# A minibinder against Providencia single-stranded DNA-binding protein

The surface this binder covers on the single-stranded DNA-binding protein of Providencia is built mostly from strands and their connecting loops, with charged and polar side chains set among aromatic and aliphatic ones.

Target sequence: MAINLFIVTAHLGKDCEQRWTQNGKAVASFSLPVKQGYGEHEKVSWVICKMFGTKAEKLPEYLTKGTKVTVTGEFIMEEWTTQNGERKSAPVIIVDKIEFGNNQAGSQQPARQPQRSQQQAPLNEPPMDWDDDMIPF

Starting binder, 93 residues: SEERRFRRMLRGVLLENAGALNGALSHLPEEDQRRLRRAFRGARSREEFLAAMELAIRLAQAYIRSPAAMDGYYDLKAVRGDFKDAYEDMLAQ

Co-folded model of the target and the binder:
């Protein structure tokens, strides 16, 4: 198994952008400056980070310009075909974990998130040997 | 057993994401769709499910030819994330 790990601490240069797929999944995108070198030889490379699913739904309101974060994730080349038939690619970091600076929102008022829909699943458990037909997928 | 707990957790993830999974796979050749559905439903370990999901993501990326196909590719990544979260929750119990 190969290692693919990207880690950076940086401040967001602008607010995170969020959108929703047609199937209702959140996608969030933000860029981070990655500093390289020292002094007058210091260079900055901007990396695009993407989040999907629950993180992308809940975190963007906290990912505003100037926010300090530490991101871990994996590097990929996103690839797609344009309407002209051209094959394109771009480097992207797929976020695994994200930590905000040293300021933890409170241990004083954390805990009780109003859960909107605690809709109960059926109390019946599925059979122990699940057949493929039992999953609507 | 541990396998039984895994299967129960996986069933929940698949049920919750059935619409997104069906939509995402619809952009792939029919043979690949059948192969992936079988692999997702039949997975008995974290490694088996993630291997199937990585294959689905790679195939989906190769077939991105429209915004809907791009959304399907992103949907697969979101489901992968949901699975990882559900698996961690299962271990924490």
């Amino acid at each position: 198994m190969a290692i693919n790990l990207f880690i950076v601490t940086a401040h967001l240069g602008k607010d995170c952008e969020q959108r929703w797929t047609q199937n209702g999944k959140a996608v969030a995108s933000f860029s981070l400056p990655v500093k390289q070198g020292y002094g007058e030889h210091e260079k900055v490379s901007w990396v695009i980070c993407k989040m999907f699913g629950t993180k992308a739904e809940k975190l963007p309101e906290y990912l505003t310009k100037g926010t300090k974060v530490t991101v871990t994730g994996e590097f990929i080349m996103e690839e797609w075909t344009t309407q002209n038939g051209e094959r394109k690619s771009a480097p992207v970091i797929i976020v695994d974990k994200i930590e905000f600076g040293n300021n933890q929102a409170g241990s004083q008022q954390p805990a009780r998130q109003p859960q909107r829909s605690q809709q109960q699943a059926p109390l019946n458990e599925p059979p122990m040997d699940w057949d493929d037909d039992m999953i609507p997928f | 057993s541990e396998e039984r707990r895994f299967r129960r957790m996986l069933r929940g993830v698949l049920l919750e994401n059935a619409g997104a999974l069906n939509g995402a796979l619809s952009h792939l050749p029919e043979e690949d769709q059948r192969r992936l559905r079988r692999a997702f439903r039949g997975a008995r370990s974290r490694e088996e499910f993630l291997a199937a999901m990585e294959l689905a993501i790679r195939l989906a990326q190769a077939y991105i030819r429209s915004p809907a196909a791009m959304d399907g590719y992103y949907d697969l990544k979101a489901v992968r994330g949901d699975f990882k979260d559900a698996y961690e929750d299962m271990l924490a119990q």

At the outset, the binder's fourth helix lies across these strands, its third helix and the following loop meet the target around Glu79 to Thr81, and its first two helices touch the target's C-terminal tail. All structures and binding changes here are computed predictions, not measurements. Each variant makes one replacement in the current lead, the best design so far, and is compared with it.

## Helix 4 and the target's strands

What's the verdict on Met70Tyr?

Result: Unfavourable, with far weaker predicted binding. Binder Met70, in helix 4, rests against target Trp80. Tyrosine gives up that contact and only grazes target Arg19, and a new salt bridge from binder Lys77 to target Glu78 does not compensate. Flexible methionine probably fits against the tryptophan in a way that a rigid ring cannot.

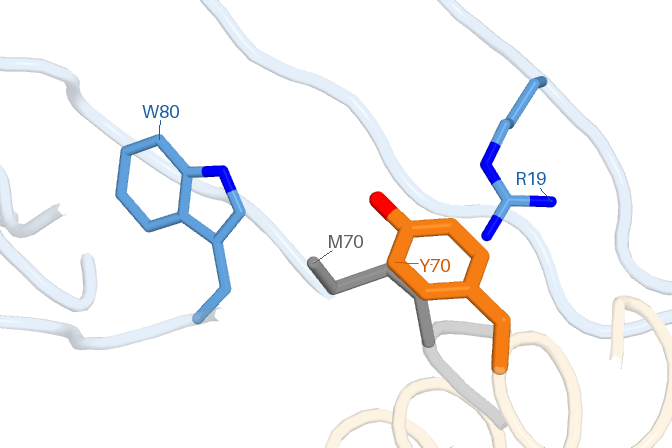
Met70Tyr near target Arg19 and Trp80, with the old side chain gray, the new one orange and target residues blue. The close-ups each come from a single predicted structure, whose polar contacts are dashed; the text follows the consensus of the predictions, so the two can differ.

What does Gly81Phe do to the binder's affinity for the target?

Result: It raises predicted affinity, and this variant becomes the current lead. Glycine, further along helix 4, has no lasting contact, whereas phenylalanine lies against target Phe52, Ile94 and Asp96. Binder Ala20 also comes to touch target Asn23. The likely gain is the burial of a largely hydrophobic patch that glycine leaves uncovered.

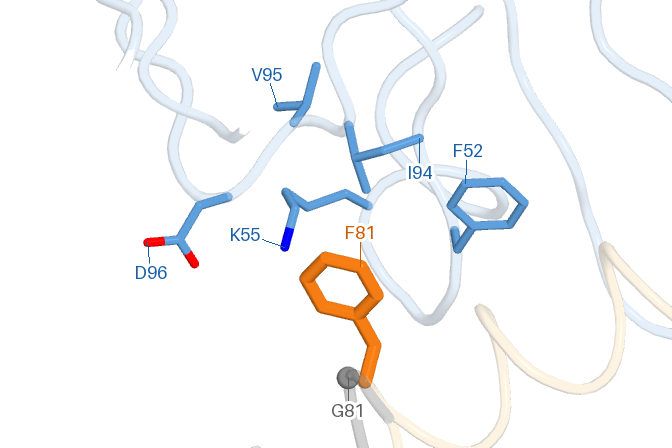
Gly81Phe with target Phe52, Lys55, Ile94, Val95 and Asp96.

## Around target Thr21 and Phe52

If Ala20Asp were adopted, would it be worth keeping for binding?

Result: No, predicted binding declines. This helix 1 position trades its contact with target Asn23 for a salt bridge to target Lys25. Meanwhile, binder Asp75 loses its packing against target Thr21, and binder Glu54 approaches the like-charged target Glu74. Those costs may outweigh the new charge pair.

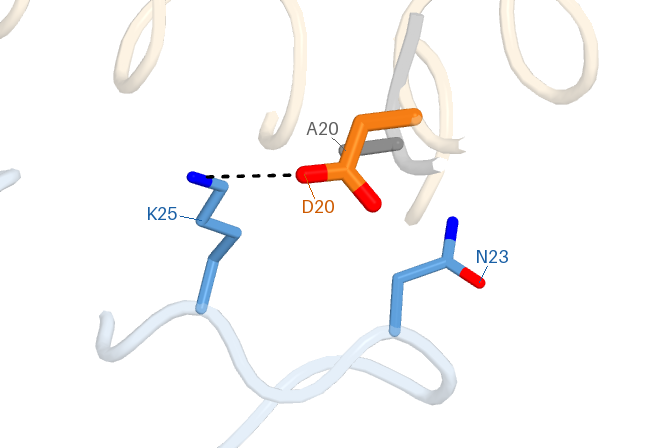
Ala20Asp beside target Asn23 and Lys25.

Does Asp71His disrupt the binder's association with the target?

Result: Yes, modelled association is severely disrupted. Binder Asp71, in helix 4, forms a salt bridge with target Arg19, touches target Thr21 and hydrogen-bonds to the backbone of target Gln22. Histidine keeps the latter two contacts but loses the salt bridge. The binder also shifts: its Ile64 and Met70 leave target Trp80, and Ile64 loses a backbone hydrogen bond to target Thr81. One replacement can thus unsettle contacts well beyond its own.

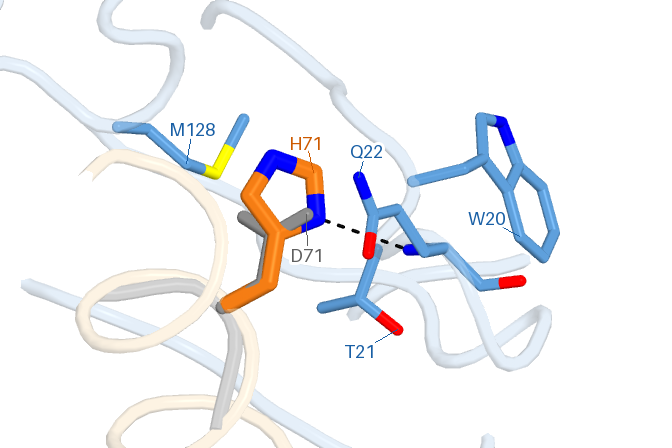
Asp71His near target Trp20, Thr21 and Gln22, with the old binder laid onto the new pose.

Is there any binding benefit from Phe81Tyr?

Result: None; it is a predicted liability. The ring still meets target Phe52, but leaves the target's Ile94 and Asp96 for its Gly53 and a hydrogen bond to its Lys55. The added hydroxyl seems to draw the ring toward a polar partner at the expense of more useful packing.

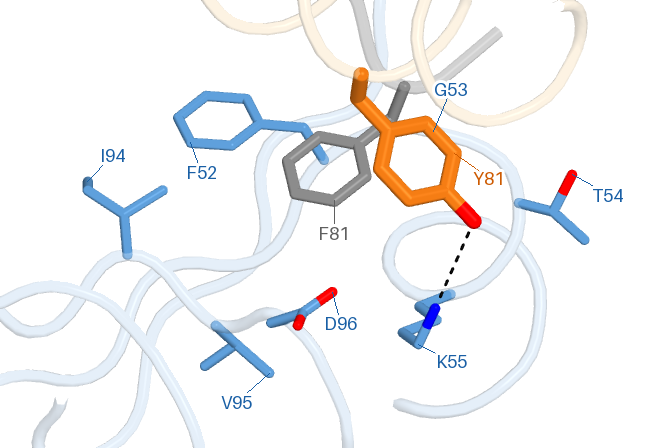
Phe81Tyr among target Phe52, Gly53, Lys55, Ile94 and Asp96.

## The periphery near the target's tail

What's the verdict on Arg38Tyr?

Result: Neutral, with predicted binding essentially unchanged. Neither side chain at this helix 2 position holds a contact with the target, so there is apparently little to gain or lose. The current lead keeps arginine.

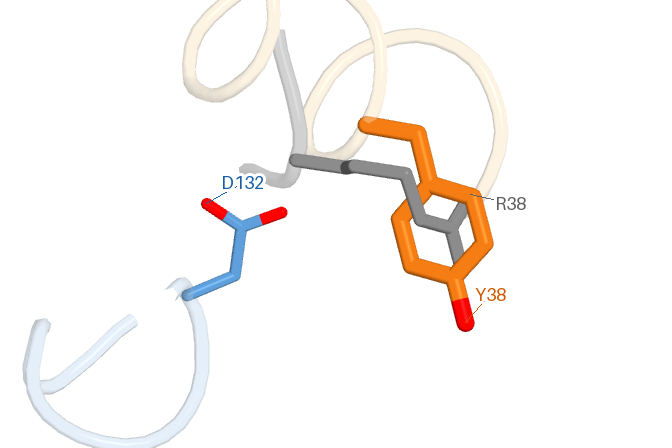
Arg38Tyr with target Asp132.

What does Ser1Tyr do to affinity?

Result: Nothing meaningful; computed affinity holds steady, and serine stays. Neither residue engages the target consistently from the binder's N-terminus. Contacts appear elsewhere, including binder Arg7 with target Met128 and binder Gln61 with target Glu78, but bring no evident advantage.

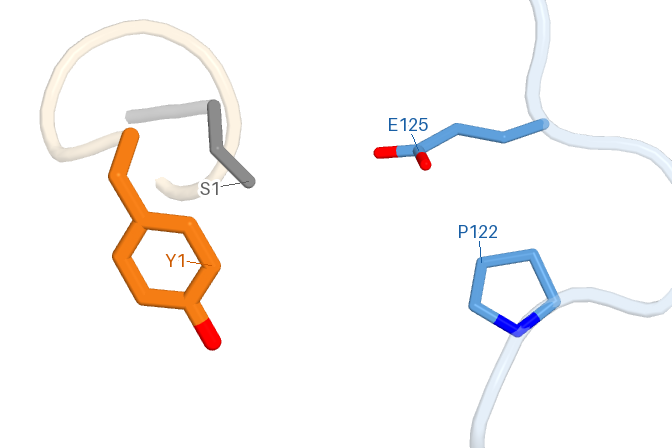
Ser1Tyr with target Pro122 and Glu125.

## Helix 4 between target Glu78 and Thr21

Would Tyr73Arg be worth keeping?

Result: No, predicted binding declines steeply. Binder Tyr73 leans against target Glu78, so arginine might look like a natural salt-bridge partner. Yet the variant cannot be placed reliably on the target. The ring's broad face may matter more than an opposite charge, though there are no dependable new contacts to confirm this.

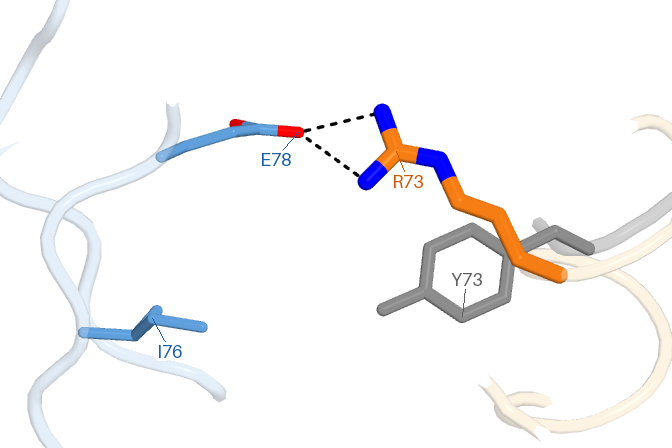
Tyr73Arg beside target Ile76 and Glu78.

Does Tyr74Ile disrupt association?

Result: Yes, the predicted disruption is large. Binder Tyr74 nestles among target Arg19, Val27, Lys50, Phe52 and Glu78, hydrogen-bonding to the lysine and the glutamate. Isoleucine touches target Thr21, Val27 and Phe52 but can form neither bond. The binder moves and again loses its Ile64 and Met70 contacts around target Trp80. Hydrophobicity alone appears to be no substitute for tyrosine's reach and hydroxyl.

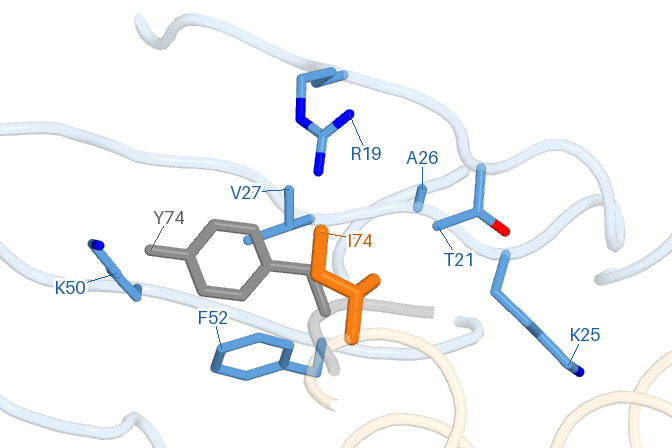
Tyr74Ile among target Arg19, Thr21, Val27, Lys50 and Phe52.

Any binding benefit from Asp71Leu?

Result: None; it is a major liability in the prediction. Leucine resembles aspartate in shape, but it merely brushes target Thr21 and loses both the salt bridge to target Arg19 and the hydrogen bond to target Gln22. Taken with the histidine variant, this suggests that the position needs a compact, negatively charged group.

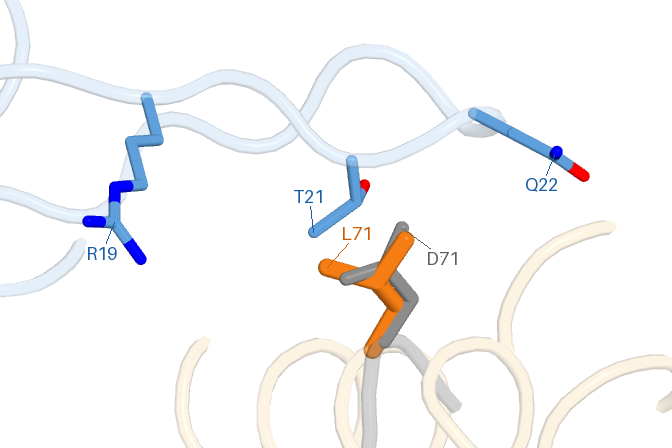
Asp71Leu beside target Arg19, Thr21 and Gln22.

## Helix 1 and the target's tail

What's the verdict on Arg8Asn?

Result: Neutral; modelled binding is about the same, and arginine stays. Binder Arg8 only skims target Glu125, and asparagine has no persistent partner. Although arginine and glutamate carry opposite charges, so glancing a contact probably contributes little.

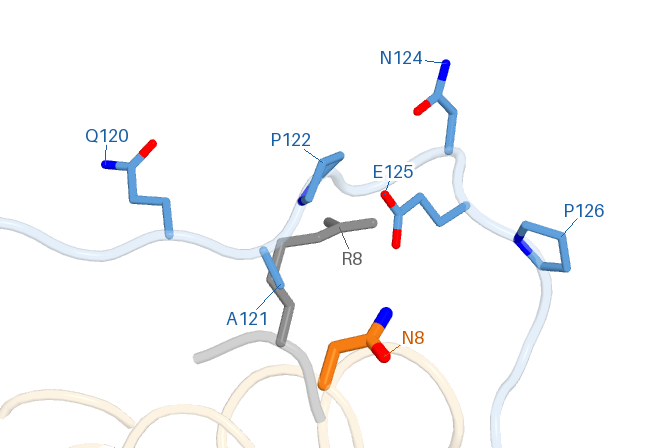
Arg8Asn near target Pro122, Asn124, Glu125 and Pro126.

## The target's Phe52 patch and Glu78 strand

What does Phe81Asn do to affinity?

Result: It lowers predicted affinity sharply. A small polar amide replaces the ring that covers target Phe52, Ile94 and Asp96, and no trustworthy bound arrangement emerges. Glycine, tyrosine and asparagine all trail phenylalanine here, which points to a preference for a large, wholly nonpolar side chain.

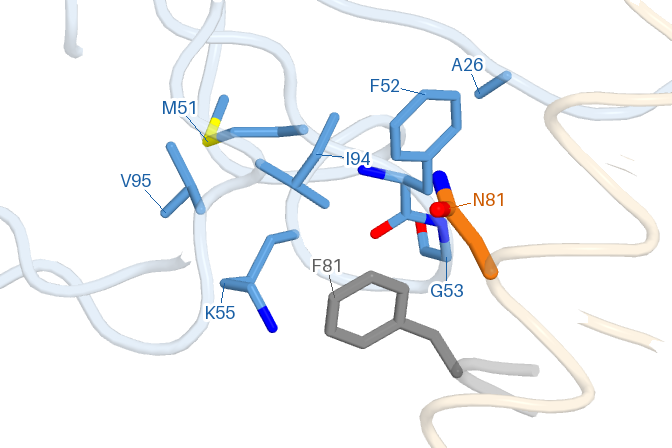
Phe81Asn laid onto the earlier design's pose, near target Phe52, Ile94 and Val95.

If Gln61Met were adopted, would it be worth keeping?

Result: Yes, predicted binding improves, and the current lead becomes Gly81Phe + Gln61Met. Glutamine, in helix 3, hydrogen-bonds to the backbone of target Met77. Methionine instead lies along target Glu78 and Glu79, while its own backbone bonds to target Arg87. Even glutamates have nonpolar stems, and covering these may help to offset the contacts that binder Tyr74 loses with target Glu78.

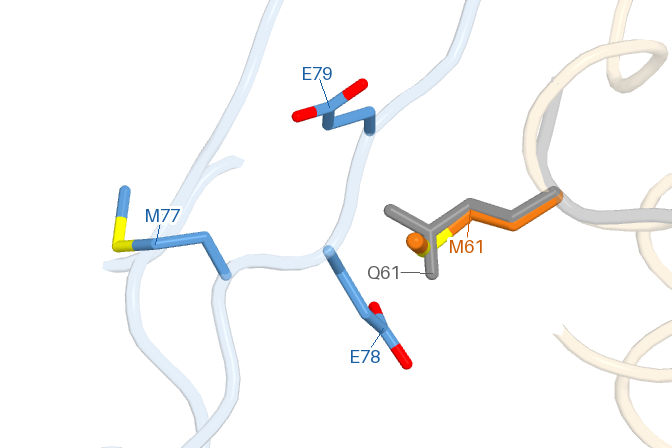
Gln61Met near target Met77, Glu78 and Glu79, with the old binder laid onto the new pose.

## Along the face of helix 4

Does Asp89Trp disrupt association?

Result: Yes, association is predicted to suffer greatly. Binder Asp89, near the helix's far end, touches target Arg112; with tryptophan, the binder's placement becomes uncertain. Lost charge or added bulk could be responsible, but this peripheral contact does not readily explain so large an effect.

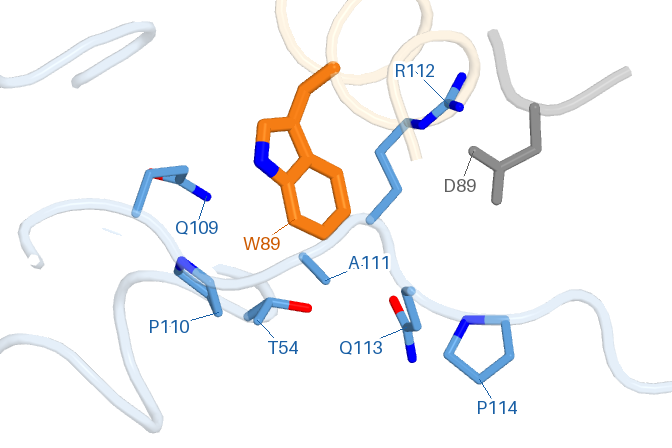
Asp89Trp laid onto the earlier design's pose, near target Thr54 and Gln109 through Pro114.

Any binding benefit from Asp75Thr?

Result: None; it is a serious predicted liability. Both side chains hydrogen-bond to target Thr21 and Asn23 and touch target Lys25. With threonine, however, the binder repositions, its Met61 losing the bond to target Arg87, its Ala20 leaving target Asn23 and its Tyr74 exchanging partners. Perhaps threonine's branched shape fits poorly, or the negative charge near the lysine is missed. Preserving hydrogen bonds is evidently not enough.

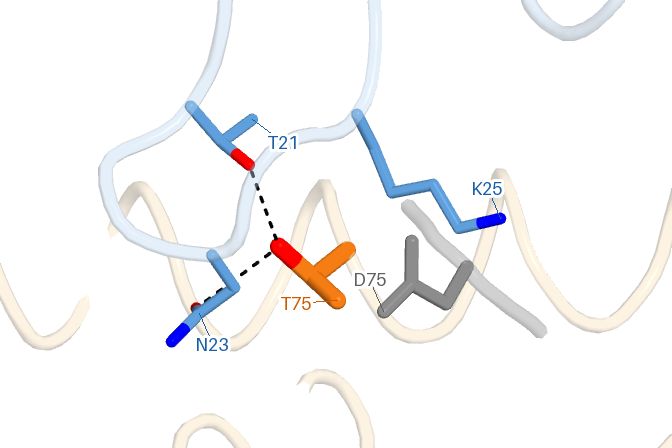
Asp75Thr beside target Thr21, Asn23 and Lys25.

What's the verdict on Ala78Gly?

Result: Unfavourable, with much weaker binding expected. Binder Ala78 sits against target Lys25, while the glycine variant has no well-defined position on the target. Glycine removes the methyl group and also tends to destabilise helices, and either effect could contribute.

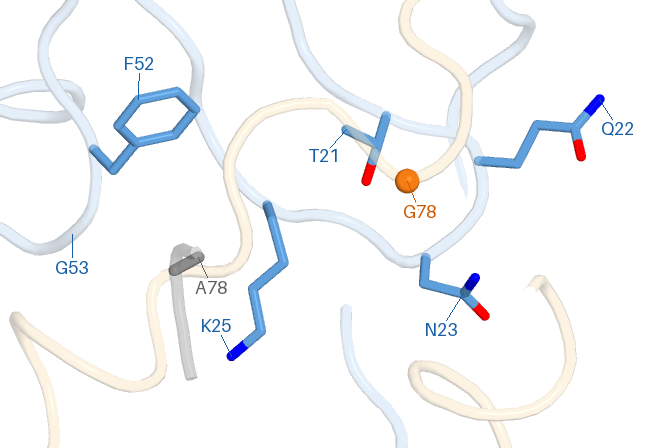
Ala78Gly laid onto the earlier design's pose, near target Asn23, Lys25 and Phe52.

What does Lys77Gln do to affinity?

Result: It raises predicted affinity, and the replacement joins the current lead. Lysine touches target Phe52 and Ile94, whereas glutamine keeps only the first. The binder settles differently: its Met61 leaves target Glu79, but its Arg80 forms a salt bridge with target Glu74, its Phe81 reaches target Val95 and its Tyr74 meets target Thr21. The shorter, neutral side chain may help mainly by letting its neighbours fit better.

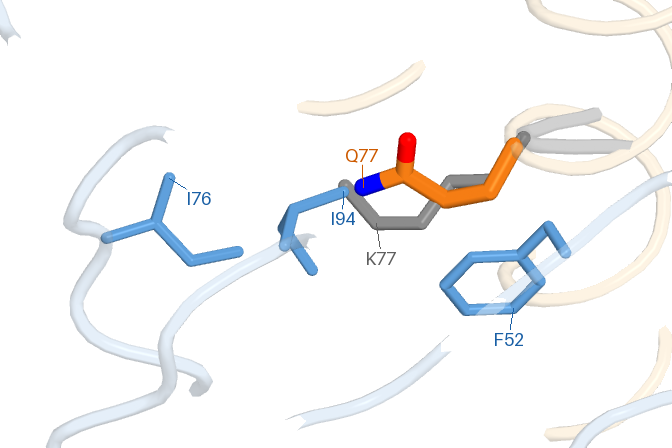
Lys77Gln with target Phe52, Ile76 and Ile94.

## The whole interface

The best design overall is Gln61Met + Lys77Gln + Gly81Phe. It is predicted to bind far better than the starting binder, with a confidently modelled interface.

Final sequence: SEERRFRRMLRGVLLENAGALNGALSHLPEEDQRRLRRAFRGARSREEFLAAMELAIRLAMAYIRSPAAMDGYYDLQAVRFDFKDAYEDMLAQ

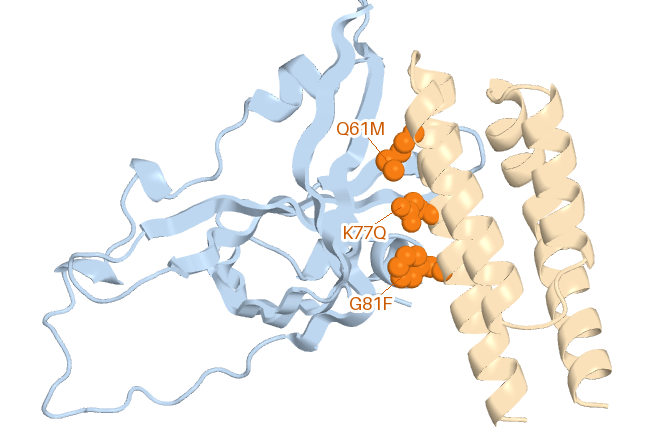
The final complex, with the target pale blue, the binder pale orange and the side chains of Gln61Met + Lys77Gln + Gly81Phe as orange spheres.

So what does this target want from a binder? The predictions favour an interface carried by helix 4. Binder position 81 is best served by phenylalanine over target Phe52, Ile94 and Val95. Tyrosines suit binder positions 73 and 74, where they combine packing with hydrogen bonds to target Glu78 and Lys50, respectively. Aspartates suit binder positions 71 and 75, facing target Thr21 to Asn23. Binder position 78 favours alanine against target Lys25, and position 77 favours neutral glutamine over lysine. Alongside these, flexible methionines at binder positions 61 and 70 fit against target Glu78 and Trp80.

The predictions argue against polar groups at binder position 81, tyrosine at 70, glycine at 78, tryptophan at 89, and giving up the tyrosines at 73 and 74 or the aspartates at 71 and 75. Replacements at binder positions 1, 8 and 38 make little difference, and the early contacts with the target's tail are absent from the final interface. An extra salt bridge or hydrogen bond, as with Ala20Asp or Phe81Tyr, is no assurance of a gain: the predictions favour side chains that suit their own site while keeping the rest of the binder well seated.